The target is a putative pterin-4-alpha-carbinolamine dehydratase from Sphaerotilaceae. Its site is a largely helical surface, where hydrophobic side chains lie among polar ones, bordered by loops that include the C-terminal tail. The binder is a nanobody of 113 residues.

Target sequence: MTLADLPTHCSNEVTALSEAEVSDLLDQISGWRLTQGALERRINFPNFHQTMAFVNAVAQLANEQDHHPDMHIAYGRCVVRFNTHSVRGISVNDFICAQLVNAMQPTSA

Starting nanobody: QVQLQESGGGLVQPGGSLRLSCAASGTIFGIKAMGWYRQAPGKERELVASIFLFGTIKYAESVEGRFTISRDNVKNTLYLQMNSLKPEDTAMYYCRDLIYKSWGQGTQVTVSS

Structure prediction before any mutation:
Amino acid sequence: MTLADLPTHCSNEVTALSEAEVSDLLDQISGWRLTQGALERRINFPNFHQTMAFVNAVAQLANEQDHHPDMHIAYGRCVVRFNTHSVRGISVNDFICAQLVNAMQPTSA
Amino acid sequence: QVQLQESGGGLVQPGGSLRLSCAASGTIFGIKAMGWYRQAPGKERELVASIFLFGTIKYAESVEGRFTISRDNVKNTLYLQMNSLKPEDTAMYYCRDLIYKSWGQGTQVTVSS
Repeated sequence: MTLADLPTHCSNEVTALSEAEVSDLLDQISGWRLTQGALERRINFPNFHQTMAFVNAVAQLANEQDHHPDMHIAYGRCVVRFNTHSVRGISVNDFICAQLVNAMQPTSA
Repeated sequence: QVQLQESGGGLVQPGGSLRLSCAASGTIFGIKAMGWYRQAPGKERELVASIFLFGTIKYAESVEGRFTISRDNVKNTLYLQMNSLKPEDTAMYYCRDLIYKSWGQGTQVTVSS
């Protein structure tokens, strides 16, 4: 399974990915790691205005996808966490949303 | 689904200017990360300019200083101001949503005397 083969829209019918599948997809996506049962990305910002612009963009994305993260917000930081409660694990939807978040702003390499 | 429609192409003499527009519709997600691409006959599509969530802008080296990308999030419209046009800029120009990877239909720009 490759990251490039995933659709850009989440599905209501998903299953939990195996540990091997999650590891393989994580190797293909930048900026995310598996932490305590969720795909997690930590993003820093120079100020609260940019932090909230990012948060609001993720919120709009999540509402369009009907797949919602947990977010921890501080003055210049947002930690975004995706998992799939219905399968009690990680599904392709978590990786679909992670890719969409990454497409909003290029990462510094 | 995001629908993208380009306009503003046409025939112009070298040194002239054109302003391309790309109207986005079909989603409230908007135009948060967008790009302009072009394809000359016999060549692959190439990125011309992109604009991202925080206003980070990237240009192809061949157009930097002559082209300006901008957007209007209220009108959901992306723009490309093209100045000092050269025959080498002749191509079909496409708007793209970089998040959902959607393409517009294209608008032709022809620079010739």

All structures and effects described here come from computation, and none has been measured in an experiment. Residues are numbered sequentially along each chain, without an antibody scheme.

At the start, the nanobody's CDR1 lies against the target helix bearing Gln60, Leu61 and Glu64. CDR2 spans from target Phe45 and Phe54 to Met104, Gln105 and Pro106, while CDR3 covers target Leu100 and Ala103 and reaches back to Glu64.

The first variant combines F29L in CDR1 with K58E in CDR2. Phe29 rests against target Gln60, Leu61, Glu64 and Met104, with a backbone hydrogen bond to Glu64, and Lys58 only grazes target Pro106. The predicted effect is positive, and both edits enter the parent sequence, the running best on which each variant is built. Leu29 meets target Ala57, Gln60, Leu61 and Met104, while Glu58 stays peripheral. Leucine may fit the helix more easily, but the two contributions cannot be separated here.

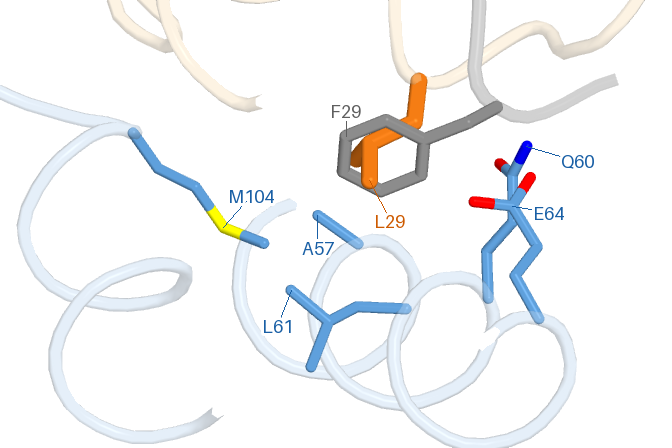
F29L, with the old side chain gray, the new one orange, and target Ala57, Gln60, Leu61, Glu64 and Met104 blue. These views use one predicted model apiece and draw its polar contacts as dashes; the description keeps to bonds found in a majority of the models.

F52Y adds a hydroxyl to a CDR2 ring that lies against target Gln105 and Pro106. The edit is predicted to boost binding and is kept. Tyr52 has the same partners, and binder Tyr100 gains contact with target Leu61. Tyrosine plausibly preserves the fit of ring against proline while offering a more polar edge to solvent, though no new hydrogen bond explains the gain.

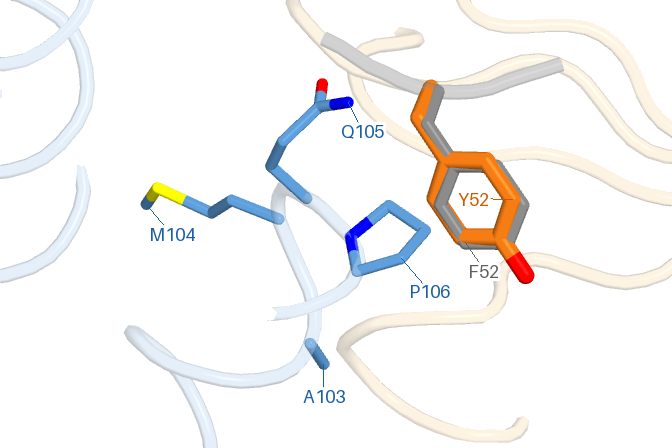
F52Y beside target Ala103, Met104, Gln105 and Pro106.

In CDR1, K32Y replaces a lysine that only brushes target Ala57, Gln60 and Met104. The predicted effect is negative, so Lys32 stays. Tyr32 settles against Ala57 and hydrogen-bonds to Gln60, but binder Ala33 leaves target Met104, and the backbones of binder Leu53 and Phe54 lose their bonds to target Gln105. The ring may make its own contacts at the cost of the wider fit.

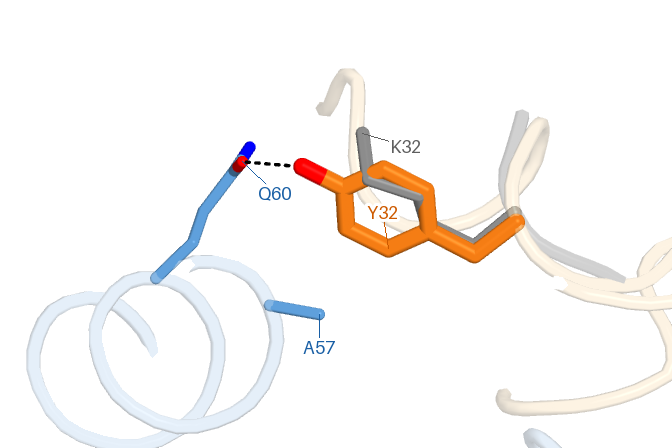
K32Y with target Ala57 and Gln60.

T56E changes a CDR2 threonine that hydrogen-bonds to target Gln105. It is predicted to boost binding and joins the parent sequence. Glu56 lies against target Pro106 instead. The backbone bonds from binder Leu53 and Phe54 to Gln105 disappear, as does the contact of Leu53 with target Ala57. Those bonds therefore seem dispensable, and the longer side chain may help by covering the proline while leaving its charge in water.

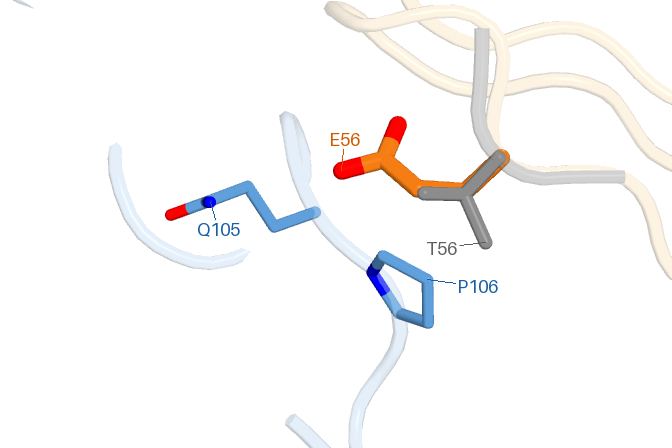
T56E next to target Gln105 and Pro106.

The next variant pairs K32Y with I99V in CDR3. Lys32 skims target Ala57 and Gln60, while Ile99 sits among target Leu100, Ala103 and Met104. Together the edits are predicted to diminish binding, and neither is kept. Val99 retains the same partners and Tyr32 leans on Ala57 and Gln60, but binder Ile28 loses its contact and backbone hydrogen bond with target Glu64, and binder Leu29 leaves Ala57. A displaced CDR1 could be responsible, which leaves the effect of valine uncertain.

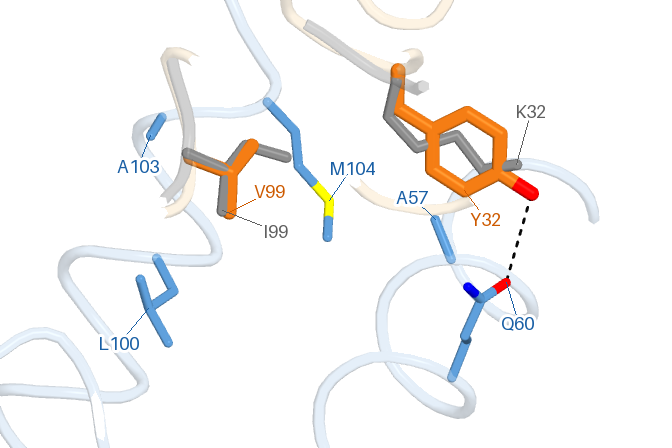
I99V and K32Y among target Ala57, Gln60, Leu100, Ala103 and Met104.

K32Y is then made alone in the same parent sequence, where the lysine lies at the fringe of target Ala57 and Gln60. Its predicted effect is negative, and it is dropped. Tyr32 hardly reaches Gln60, and the same contacts of binder Ile28 and Leu29 vanish, although binder Tyr100 gains a hydrogen bond to target Gln65. Tyrosine thus appears sufficient to unsettle CDR1 without the valine.

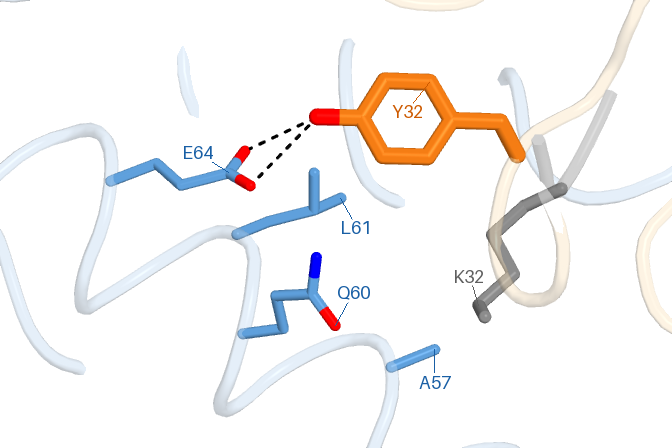
K32Y near target Ala57, Gln60, Leu61 and Glu64.

L29F restores the original ring where Leu29 now touches target Ala57 and bonds through its backbone to target Glu64. The reversal is predicted to diminish binding, so leucine remains. Phe29 lies over target Gln60 and Glu64, and binder Ile28 loses its backbone bond to Glu64. This isolates a preference for leucine, probably because the smaller side chain lets the loop sit better against the helix.

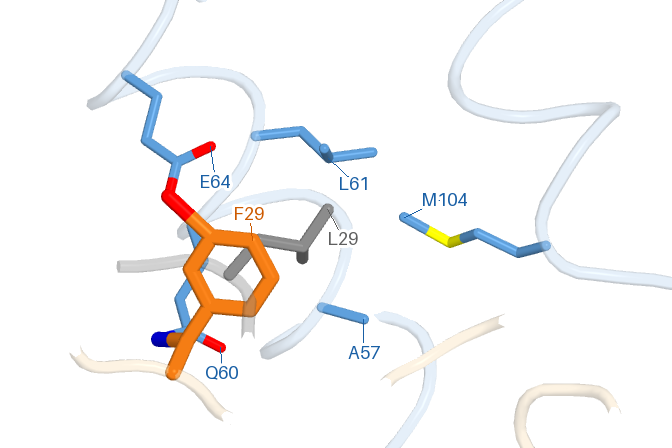
L29F with target Ala57, Gln60, Leu61, Glu64 and Met104.

Another variant joins I28G to K32Y. Ile28 contacts target Gln60 and Glu64 and makes the backbone bond to the latter, while Lys32 lightly touches target Ala57 and Gln60. The predicted effect is negative, and the parent sequence stands. Gly28 keeps only faint contact. Tyr32 meets Ala57 and hydrogen-bonds to Gln60, yet binder Leu29 again leaves Ala57. Any flexibility that glycine adds seems insufficient to accommodate the ring.

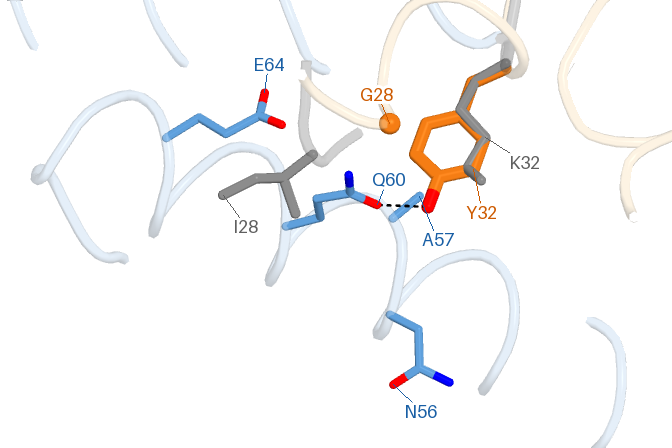
I28G and K32Y alongside target Asn56, Ala57, Gln60 and Glu64.

Y52M puts a flexible chain in place of the CDR2 ring that now covers target Met104, Gln105 and Pro106. The predicted effect is strongly negative, and Tyr52 is retained. Met52 merely grazes target Ala103. Binder Leu53 loses its backbone-to-backbone hydrogen bond with Met104, and binder Glu56 comes away from Pro106. A broad, rigid ring likely holds this whole stretch of CDR2 in register with the target's tail.

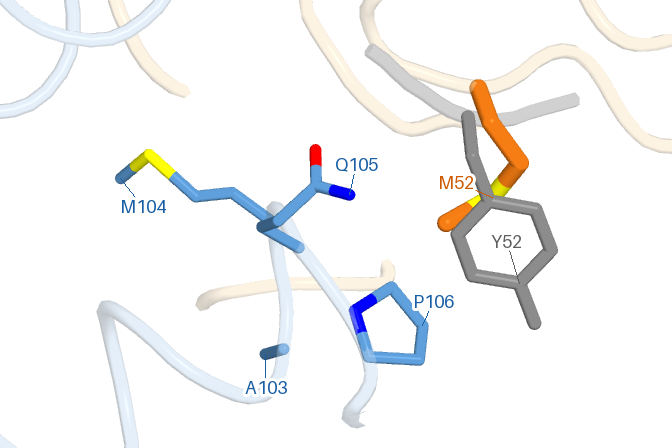
Y52M beside target Ala103, Met104, Gln105 and Pro106.

F54H alters binder Phe54, which rests against target Phe45, Gln50 and Ala53. This edit is predicted to boost binding and is carried forward. His54 still contacts Phe45 and Gln50 and adds a hydrogen bond to the Gln50 backbone, while binder Lys32 closes onto target Ala57. Histidine probably suits this spot because it keeps a flat ring and supplies a polar group that phenylalanine lacks.

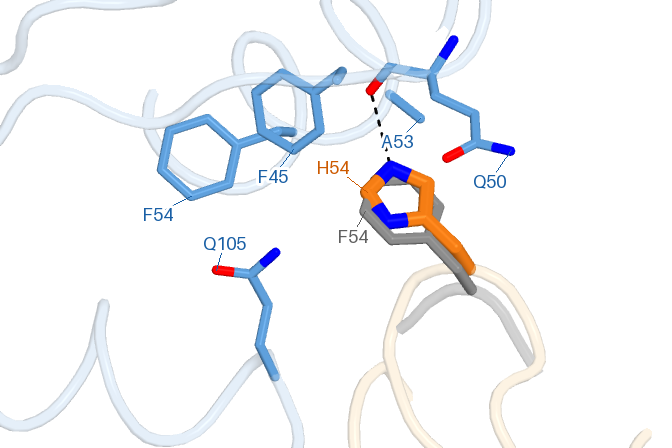
Binder edit F54H among target Phe45, Gln50, Ala53, Phe54 and Gln105.

In CDR3, L98R replaces a leucine with only glancing contact to target Ala103. It is predicted to diminish binding sharply and is discarded. Arg98 is just as marginal, while binder Leu29 gains target Gln60 and binder Lys32 loses target Ala57. These small shifts do not explain so large an effect. Leucine may instead support the shape of the loop.

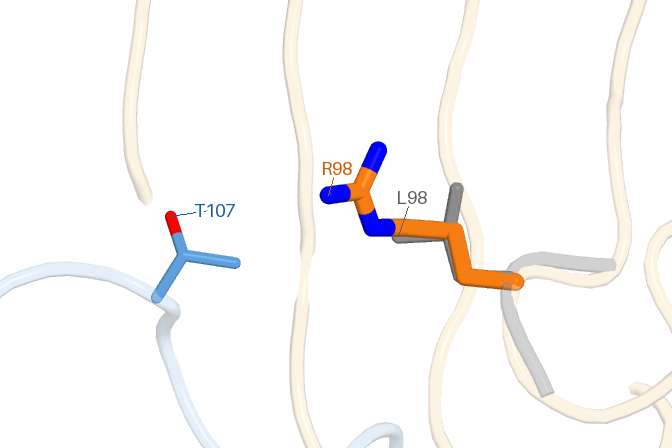
L98R with target Thr107.

K32W and Y100K come together next. Lys32 contacts target Ala57, and Tyr100 lies across target Leu61, Glu64 and Leu100, hydrogen-bonding to Glu64. The pair has a strongly negative predicted effect and is not kept. Trp32 covers Ala57 and target Gln60. Lys100 forms a salt bridge with Glu64 but gives up the leucines, and binder Thr27 and Ile28 lose their bonds to Glu64. Lost hydrophobic cover and a crowded CDR1 are both plausible causes.

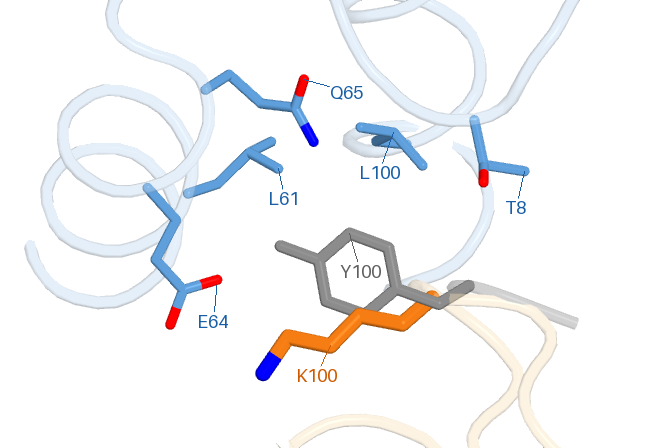
Y100K amid target Thr8, Leu61, Glu64, Gln65 and Leu100.

G26T adds a branched side chain at a CDR1 glycine that scarcely reaches target Glu64. The predicted effect is negative, so Gly26 stays. Thr26 finds no stable partner on the target, and its neighbours Thr27 and Ile28 lose their hydrogen bonds to Glu64. Glycine may permit a backbone shape that presents those residues to the helix.

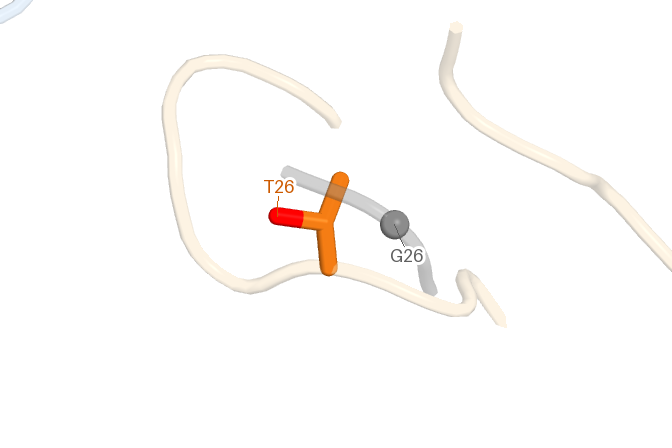
G26T, with the old binder overlaid on the new pose and no target residue near enough to draw.

L29F is tried again with His54 in place, replacing a leucine that contacts target Ala57. It is predicted to diminish binding, and the parent sequence is unchanged. Phe29 touches target Gln60, Leu61 and Glu64 and makes a backbone bond to Gln60. However, binder Ile28 loses its bond to Glu64 and binder Ala33 leaves target Met104, again suggesting that the ring disturbs its neighbours.

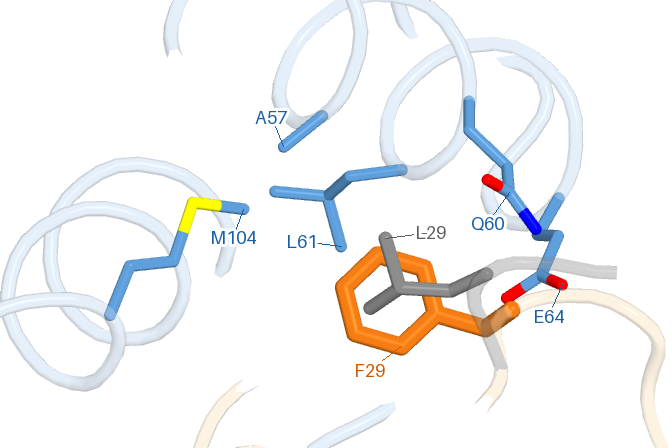
L29F against target Ala57, Gln60, Leu61, Glu64 and Met104.

T27I and K32I make CDR1 more hydrophobic. Thr27 hydrogen-bonds to target Glu64, and Lys32 rests on target Ala57. The predicted effect is large and negative, and both edits are dropped. Ile32 keeps the Ala57 contact, but Ile27 only brushes Glu64. The binder also loses the Ile28 backbone bond and the contact of Ala33 with target Met104. Removal of the threonine hydroxyl is a likely contributor, though it is not tested alone.

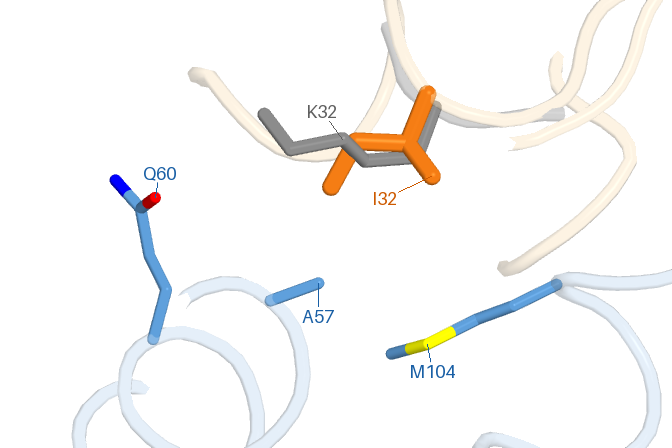
K32I near target Ala57, Gln60 and Met104.

L98P edits the CDR3 leucine at the edge of target Ala103. This variant is predicted to diminish binding greatly, and Leu98 remains. No reliable bound arrangement emerges, so there are no new contacts to interpret. Proline restricts the backbone and removes its amide hydrogen. Taken with the arginine result, this suggests a structural role for leucine.

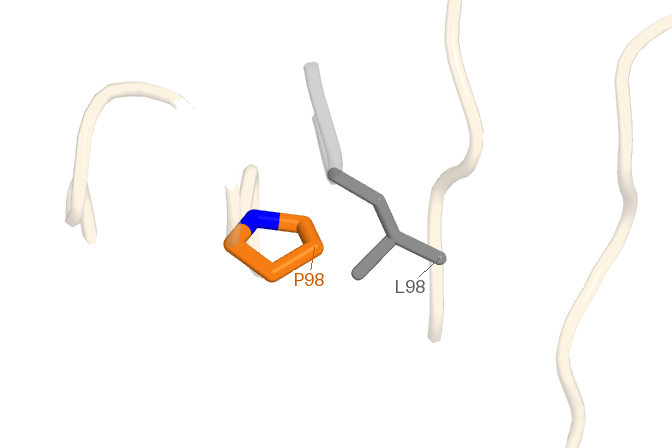
L98P, with no target residue close enough to show.

I28N in CDR1 is combined with E56I in CDR2. Ile28 bonds through its backbone to target Glu64, and Glu56 lies against target Pro106. The predicted effect is strongly negative, so neither is adopted. Ile56 still meets Pro106, but Asn28 loses the bond and only skims target Gln60. Binder Ile31 moves onto target Ala57 and Gln60 as binder Leu29 and Lys32 leave Ala57, and binder Tyr52 loses target Met104. CDR1 appears to shift register, though either edit could contribute.

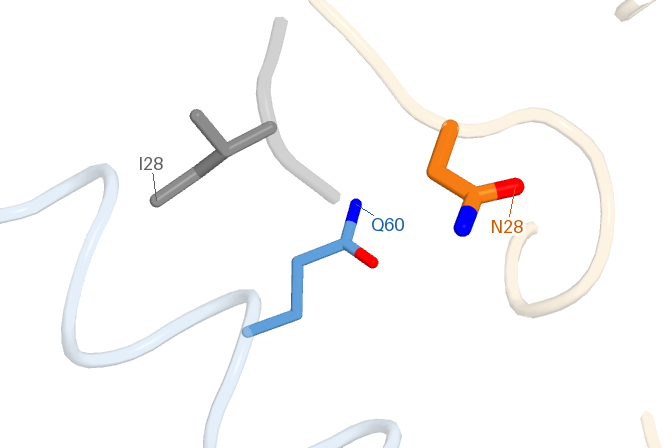
I28N near target Gln60, with the old binder overlaid on the new pose.

L53F enlarges a CDR2 leucine that nestles among target Phe54, Ala57 and Met104 and shares a backbone-to-backbone hydrogen bond with Met104. The edit is predicted to diminish binding by a wide margin and is set aside. Phe53 contacts target Phe45, Ala53, Phe54 and Met104, but the backbone bond is gone. Binder Tyr52 leaves Met104, Leu29 leaves Ala57, and Ile28 loses its bond to target Glu64. New links from binder Gln1 to target His9 and from binder Lys32 to Glu64 do not compensate. The ring is probably too bulky for this hollow and shifts the nanobody.

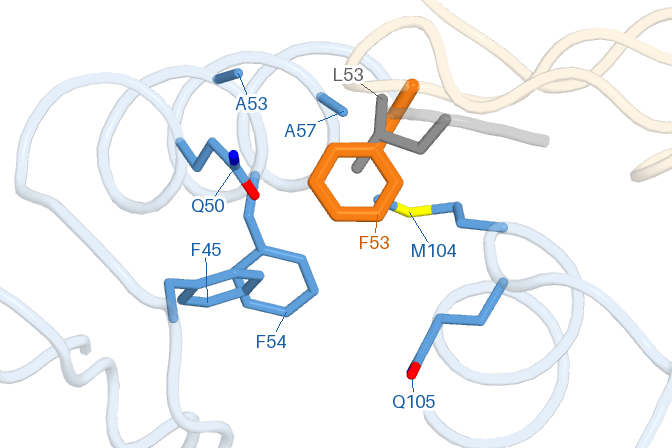
L53F among target Phe45, Gln50, Ala53, Phe54, Ala57, Met104 and Gln105.

The best design overall carries F29L, F52Y, F54H, T56E and K58E. Its predicted binding is far better than that of the start, and its interface is modelled with confidence, now including a hydrogen bond from binder Glu58 to target Ser108.

Final nanobody: QVQLQESGGGLVQPGGSLRLSCAASGTILGIKAMGWYRQAPGKERELVASIYLHGEIEYAESVEGRFTISRDNVKNTLYLQMNSLKPEDTAMYYCRDLIYKSWGQGTQVTVSS

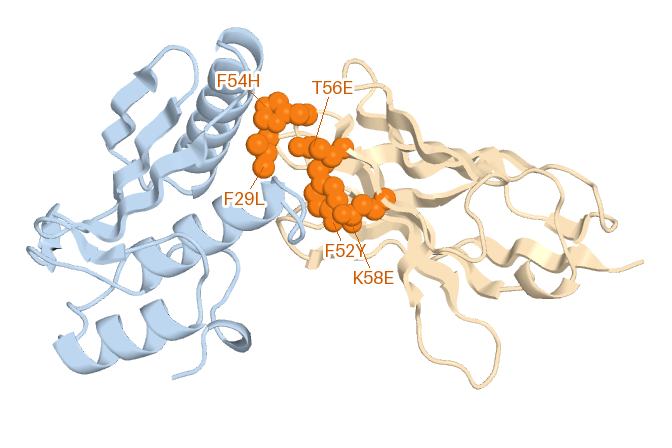
The whole final complex, with the target pale blue, the binder pale orange and side chains that differ from the start as orange spheres.

The predictions favor a binder that covers the hydrophobic patch around target Ala57 and Met104 with aliphatic side chains and secures its edges with rings and hydrogen bonds. In CDR2, that means leucine at 53 with its backbone paired to target Met104, an aromatic ring at 52, preferably tyrosine, against target Pro106, and a hydrogen-bonding ring such as histidine at 54. Glutamate is preferred to threonine at 56, while the benefit of binder Glu58 is never isolated. In CDR3, Ile99 and Tyr100 cover the surface around target Leu100, although both are edited only alongside position 32.

In CDR1, the favored arrangement keeps Gly26, leucine at 29, and the hydrogen bonds from Thr27 and the Ile28 backbone to target Glu64. The predictions disfavor bulky rings at binder positions 29, 32 and 53, methionine in place of the ring at 52, and arginine or proline at 98. Above all, they disfavor new local contacts that come at the cost of the backbone bonds from binder Ile28 to target Glu64 and from binder Leu53 to target Met104.